# Substitutions in a minibinder against a MarR family regulator

The target was a MarR family transcriptional regulator from a Chloroflexota bacterium, possibly one domain of it. Its site comprised an N-terminal loop, helical surfaces mixing hydrophobic and charged residues, and a later loop.

Target sequence: MSRIQMPDDFYDQTPDANILATEAVMNTIRTADMLFDQIGRLLRPLNVSAAGGLVLGLLRDHGPMSPSVLSDRLIVTRATVTGVLDSLERRGFVRRSANPADRRGQIAEITPAGRQVLQELRTLIHGNEKAWASVLTDAELRTYIGLLHRIQDAVAPE

Starting 87-residue binder: NDEELRKKLSKLADKLFEKYSDEEVMKIHNALGDKISKEINELQKKYPDQPVGVMSFYNPPIKAKIKLWLIIFEKLIERHKEKKKKQ

Modelled complex:
């Protein structure tokens, strides 16, 4: 059971509590967590982690990058990026070389094999999005997107 | 492996309920939520042009906190329902 269902009396001792709002927030975050975990499962047969897929995507879109730039863009540690790059390089998806701007550093670049595996994972992710989105009509999707936009406008930082 | 992480976090949550009352665990849950929000907000200030909220699900320490936060709340709901059935 993946959904969060709150009993009506969960906050009996908190008269200002809005159970419906709490249920909506908790389920929104649960759904996001589930969708990101599903991406990880889709990538498992390709033997590429979710972080690995993001690295390949960044390198494809922006060209060669240092581990420091990748760490900043992915909001993870340098150790995590180094481990991901080690794995991708062993499989031939990434090549590392000396950084022309910093002789002590390295720069990572996606290979043709890396571009191909990235295309395969993107096809899997797109097909998966079509599958789960099909449980909603186009009208329901438009309503859902509109509701999300209204919430984003209300909670956006000033 | 996300399933292994979920099992470890579920066991951690169970230990909280062994040590603390449900009311105390609710306070711990609220404090964890505040901590997650603070960490995400600090990252957003550091990276103002990135979708930090989305990227947080790929950040292992933050991802683990979010999963623990969800697990604790689900267990609080389950325990509330069980308590009401026995009354």
């Amino acid at each position: 059971m993946s959904r969060i269902q709150m009993p009506d009396d969960f906050y009996d001792q908190t008269p200002d509590a809005n159970i419906l709002a709490t249920e909506a927030v908790m389920n929104t975050i649960r759904t996001a967590d589930m969708l990101f975990d599903q991406i990880g499962r889709l990538l498992r047969p390709l033997n590429v982690s979710a972080a690995g897929g993001l690295v390949l995507g960044l390198l494809r879109d922006h060209g060669p990058m240092s581990p420091s730039v990748l760490s900043d863009r992915l909001i993870v540690t340098r150790a995590t990026v180094t481990g991901v790059l080690d794995s991708l390089e062993r499989r031939g998806f990434v090549r590392r070389s000396a950084n022309p701007a910093d002789r002590r550093g390295q720069i990572a670049e996606i290979t043709p094999a890396g571009r191909q595996v990235l295309q395969e994972l993107r096809t899997l992710i797109h097909g998966n999005e079509k599958a789960w989105a099909s449980v909603l009509t186009d009208a329901e999707l438009r309503t859902y997107i509109g509701l999300l936009h209204r919430i984003q406008d209300a909670v956006a930082p000033e | 492996n996300d399933e292994e992480l979920r099992k470890k976090l579920s066991k951690l949550a169970d230990k909280l309920f062994e040590k603390y009352s449900d009311e105390e665990v609710m306070k711990i849950h609220n404090a964890l939520g505040d901590k997650i929000s603070k960490e995400i907000n600090e990252l957003q200030k550091k990276y103002p042009d990135q979708p930090v909220g989305v990227m947080s699900f790929y950040n292992p320490p933050i991802k683990a906190k979010i999963k623990l936060w969800l697990i604790i709340f689900e267990k609080l709901i389950e325990r509330h329902k069980e308590k009401k059935k026995k009354q």

All structures and outcomes came from computational prediction, and none was confirmed by experiment. Each trial modified the best design so far, called the template. Substituted residues always belong to the binder.

## Trial 1: Y47N, Q50I, Y58Q

Loop residue Y47 contacted target D72 and I75, nearby Q50 touched target R73, and Y58 in helix 3 lay against target F36, A50 and L54. The variant outperformed the start in silico and became the template. N47 hydrogen-bonded to target R73, I50 reached target L58, and Q58 retained target F36 and L54. Binder K46 also gained a salt bridge to target D72. Better loop anchoring may have helped, although no substitution was isolated.

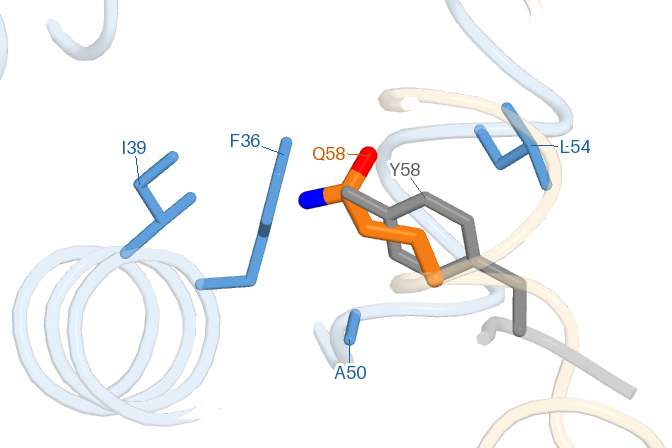
Y58Q beside target F36, A50 and L54, with the old side chain gray, the new one orange and target residues blue. Each close-up shows one of several predicted models, with close polar atoms joined by dashes; only those that persist from model to model count as bonds in the text.

## Trial 2: K46W, K81L

K46 in helix 2 paired with target D72 and touched R73 and I75, while K81 in helix 4 rested on target P7. This design came out behind in the prediction. L81 kept its contact, but W46 retained only target R73, suggesting that the lost salt bridge mattered.

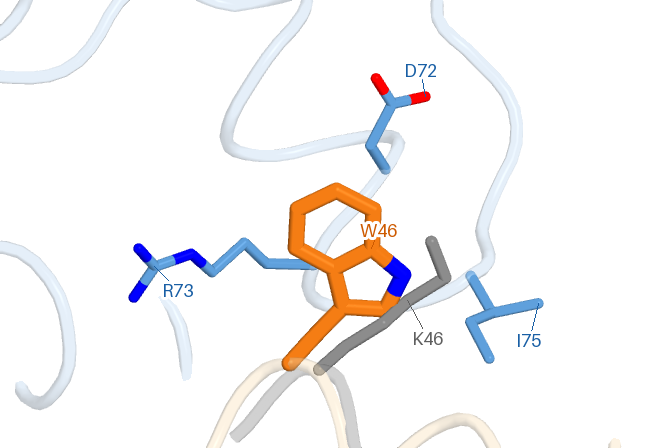
K46W with target D72, R73 and I75.

## Trial 3: K67L, I71F, K84V

Along helix 4, K67 formed salt bridges with target D33 and D37, I71 grazed target M1, and K84 paired with target D9. The combination underperformed in silico. L67 and V84 made only marginal contacts, and F71 found no stable partner. Removing positive charges opposite the aspartates was the likely cost.

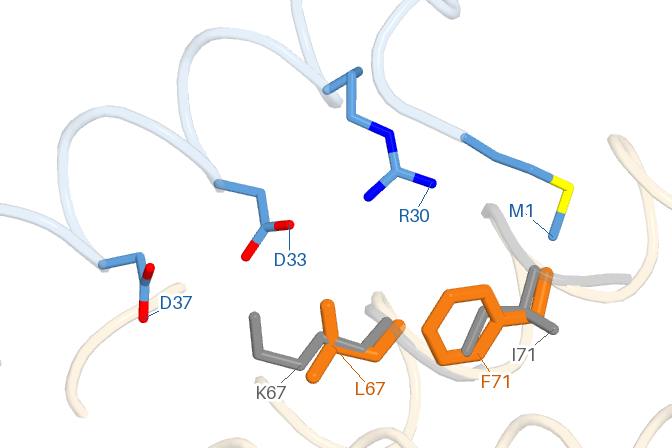
K67L and I71F with target M1, R30, D33 and D37.

## Trial 4: D49F, M55Y, L70I

Loop residue D49 hydrogen-bonded to target H62, M55 in helix 3 brushed target L54, R73 and L74, and L70 in helix 4 met target I29, R30 and D33. The prediction put this variant far behind. Y55 packed more closely and I70 kept the same partners, but the hydrogen bond vanished and binder P60 left target A51. These losses may have contributed, as may isoleucine's poorer fit in helices.

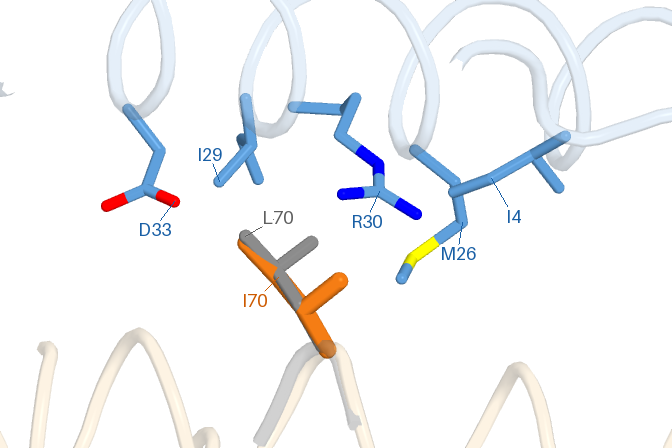
L70I with target I29, R30 and D33.

## Trial 5: F57M, H80K

F57 in helix 3 covered target A32, D33 and F36, and H80 in helix 4 contacted target P7, D9 and F10. The pair underperformed by a wide margin in silico. M57 lost target A32, and binder V54 lost target F36. Reduced packing plausibly outweighed a new salt bridge from K80 to target D12.

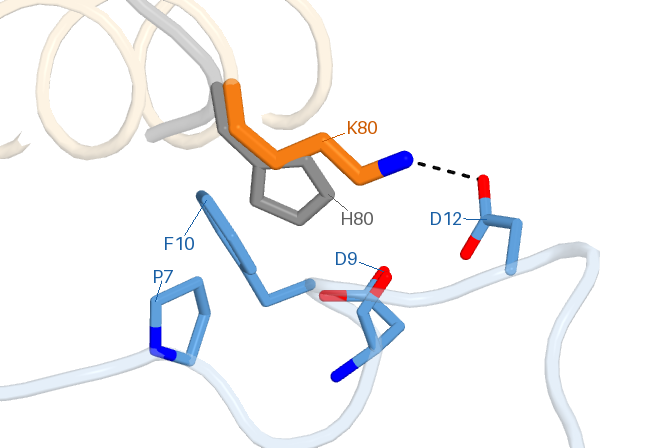
H80K with target P7, D9, F10 and D12.

## Trial 6: I66A, K67H, L76F

In helix 4, I66 and L76 lightly touched target I29 and F10, respectively, while K67 bridged target D33 and D37. The result fell far behind the template in the prediction. A66 had no lasting contact, F76 stayed peripheral, and H67 only hydrogen-bonded to target D33. Mostly neutral histidine probably replaced lysine poorly, even though binder R6 now paired with both aspartates.

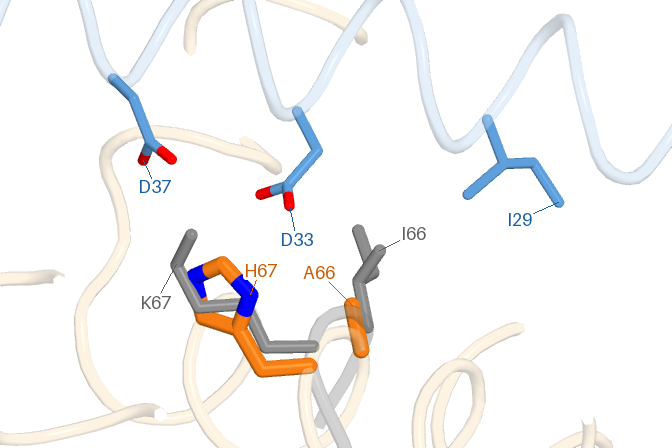
K67H and I66A with target I29, D33 and D37.

## Trial 7: Q58M, W69F

Q58 lay against target F36 and L54, and W69 in helix 4 against target M26 and I29. This variant came out ahead in the prediction and became the template. M58 added target A50, F69 kept only target M26, and binder K63 gained a salt bridge to target D33. Methionine likely suited the hydrophobic patch better than glutamine, but either substitution could account for the gain.

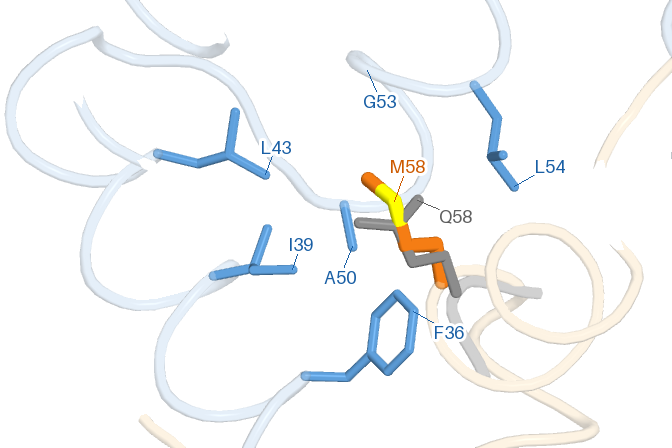
Q58M with target F36, A50 and L54.

## Trial 8: D2Y, H80Y

D2 in helix 1 paired with target R41 but sat near the like-charged target D37, and H80 hydrogen-bonded to target D9. The design finished about level in silico, so the template was retained. Y2 shed both the repulsion and the salt bridge, perhaps an even trade. Y80 preserved histidine's contacts and added a hydrogen bond to the backbone of target D9.

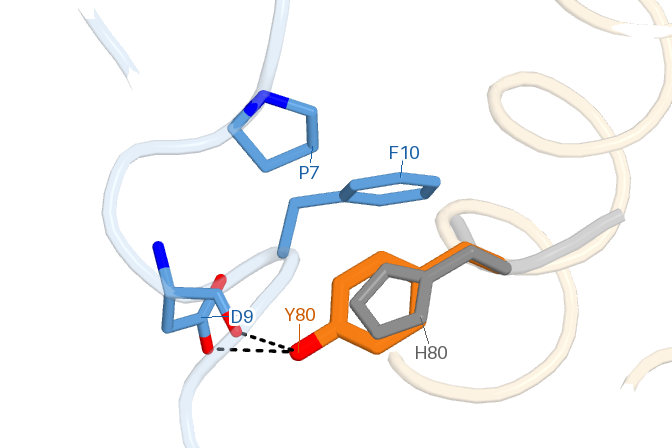
H80Y with target P7, D9 and F10.

## Trial 9: F57L, F73Y

F57 touched target A32, D33 and F36, while F73 in helix 4 nestled among target I4, M6, F10, T22 and M26. Together the substitutions underperformed in silico. L57 lost target D33, and Y73 exchanged target I4 and T22 for a hydrogen bond to target Y11. That bond apparently did not repay the lost packing.

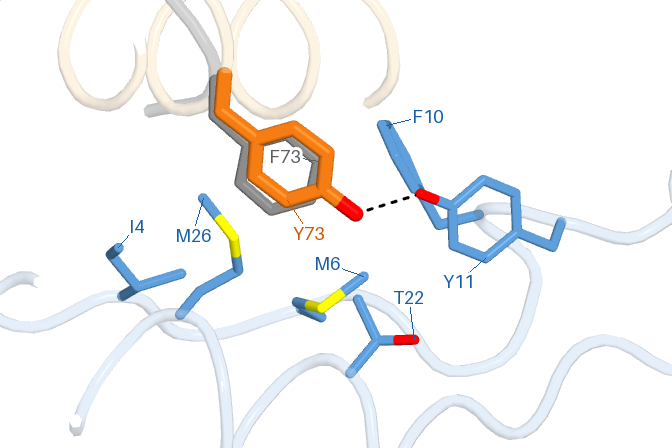
F73Y with target I4, M6, F10, Y11, T22 and M26.

## Trial 10: F57H, K63I

F57 sat on target A32, D33 and F36, and K63 in helix 4 paired with target D33 and D37. In the prediction, the variant came out behind. H57 no longer reached target D33, and I63 made no persistent contact. Lost charge pairing and a smaller, more polar ring were both plausible causes.

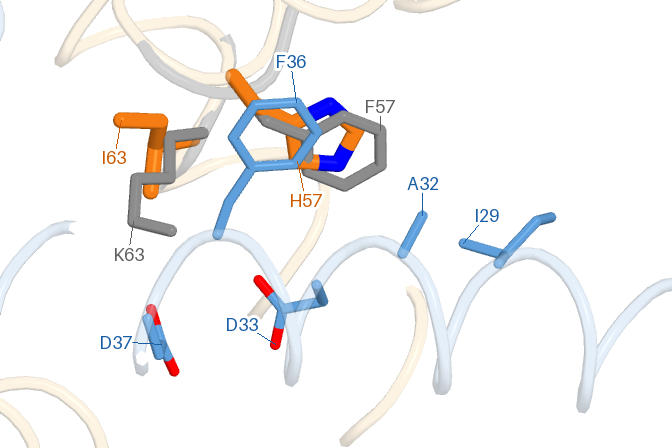
F57H and K63I with target A32, D33, F36 and D37.

## Trial 11: K46Y, F73Q

K46 formed a salt bridge with target D72, and F73 occupied the largely hydrophobic cluster around target F10 and M26. This design heavily underperformed in silico. Y46 kept a backbone hydrogen bond to target R73 without the salt bridge, and Q73 touched only target M26. A smaller polar side chain probably left the cluster underfilled.

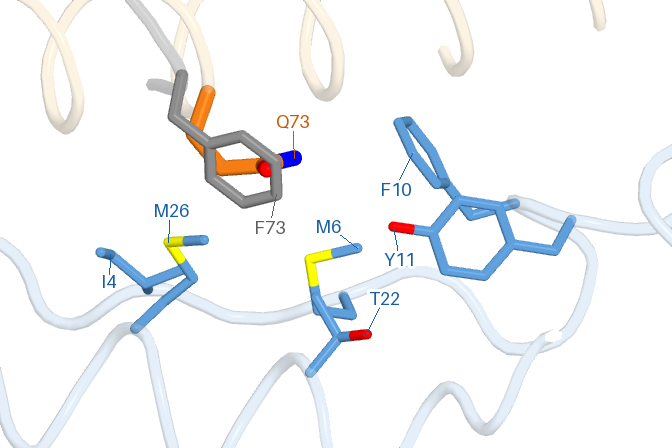
F73Q with target I4, M6, F10, T22 and M26.

## Trial 12: H80Q, K81Q, K84Q

H80 contacted target P7, D9 and F10, K81 touched target P7, and K84 paired with target D9 and D12. The glutamines came out behind in the prediction. Q80 kept only target F10, Q81 made glancing contacts, and Q84 hydrogen-bonded to target D9. Neutral amides seemed a poorer match for this acidic loop.

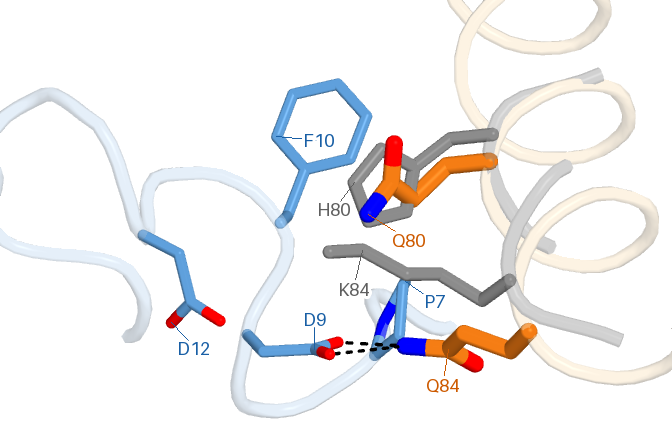
H80Q and K84Q with target P7, D9, F10 and D12.

## Trial 13: E42M, I50M

E42 in helix 2 skimmed target I75, and I50 touched target L58. The prediction was essentially unchanged, and the template stayed. M42 settled against target I75 and M50 kept target L58, but binder K63 lost both salt bridges, possibly offsetting the added packing.

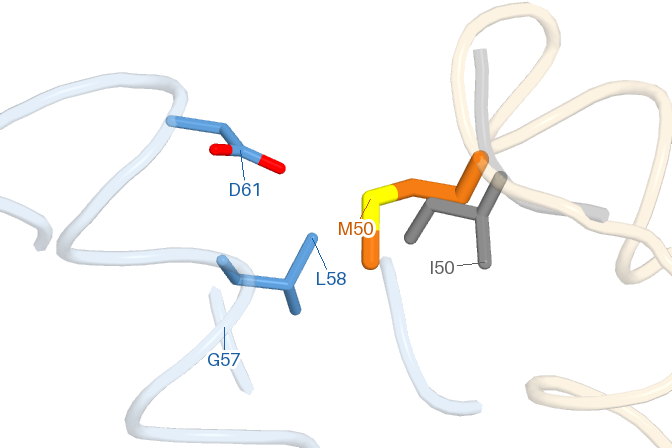
I50M with target G57, L58 and D61.

## Trial 14: K67R, K81F

K67 lay along target D33 and paired with both it and D37, while K81 touched target P7. The variant underperformed in silico. R67 kept both salt bridges and F81 still met the proline. Packing was lost at target D33 and T22, as was the salt bridge to target R41, but the contacts offered no clear explanation.

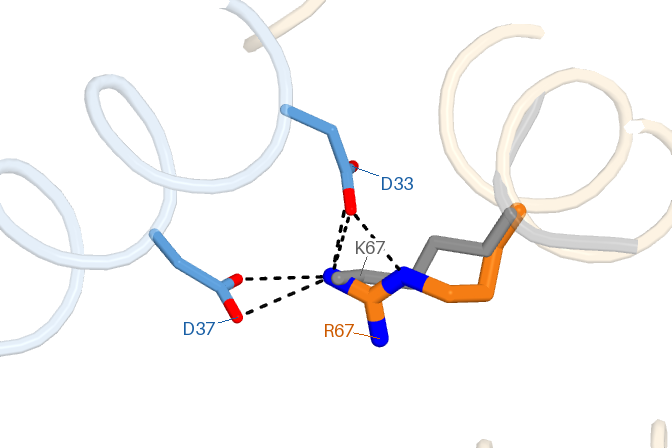
K67R with target D33 and D37.

## Trial 15: G53Y, V54F, L70M

In helix 3, G53 grazed target F36 and V54 rested on it, while L70 contacted target I29, R30 and D33. The prediction placed this design behind the template. Both new rings met target F36, and M70 traded target D33 for I4 and M26. Binder K63 lost its salt bridge to target D33, hinting that the added bulk disturbed the fit.

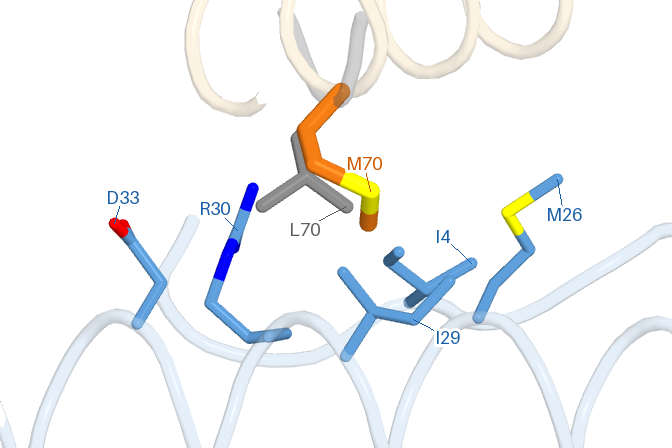
L70M with target I4, M26, I29, R30 and D33.

## Final design and target preferences

The best design came from trial 7 and far outperformed the start in silico. Relative to the start, it carried Y47N, Q50I, Y58M and W69F.

Final sequence: NDEELRKKLSKLADKLFEKYSDEEVMKIHNALGDKISKEINELQKKNPDIPVGVMSFMNPPIKAKIKLFLIIFEKLIERHKEKKKKQ

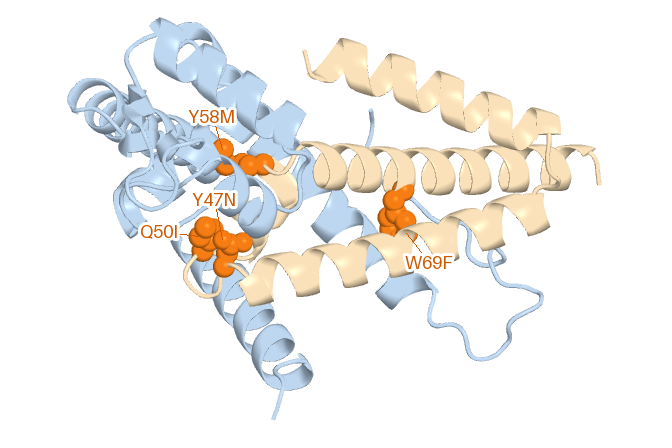
The final complex, with the target pale blue, the binder pale orange and side chains that differ from the start as orange spheres.

Because substitutions were made in groups, preferences at single positions remain inferences. The predictions favored a hydrophobic center, with phenylalanine at binder position 73 among target I4, M6, F10 and M26, phenylalanine at 57 and methionine at 58 around target F36, and leucine at 70 against target I29. In the binder loop, they favored asparagine at 47 and aspartate at 49 for hydrogen bonds to target R73 and H62, with a nonpolar residue at 50.

Around this center, the predictions favored lysines opposite acidic residues: binder K46 at target D72, K63 and K67 at target D33 and D37, and K84 at target D9 and D12. Binder position 80 accepted a hydrogen-bonding ring, either histidine or tyrosine. The predictions disfavored designs that replaced those lysines, made positions 57 or 73 smaller or more polar, or added bulky rings at 53 and 54.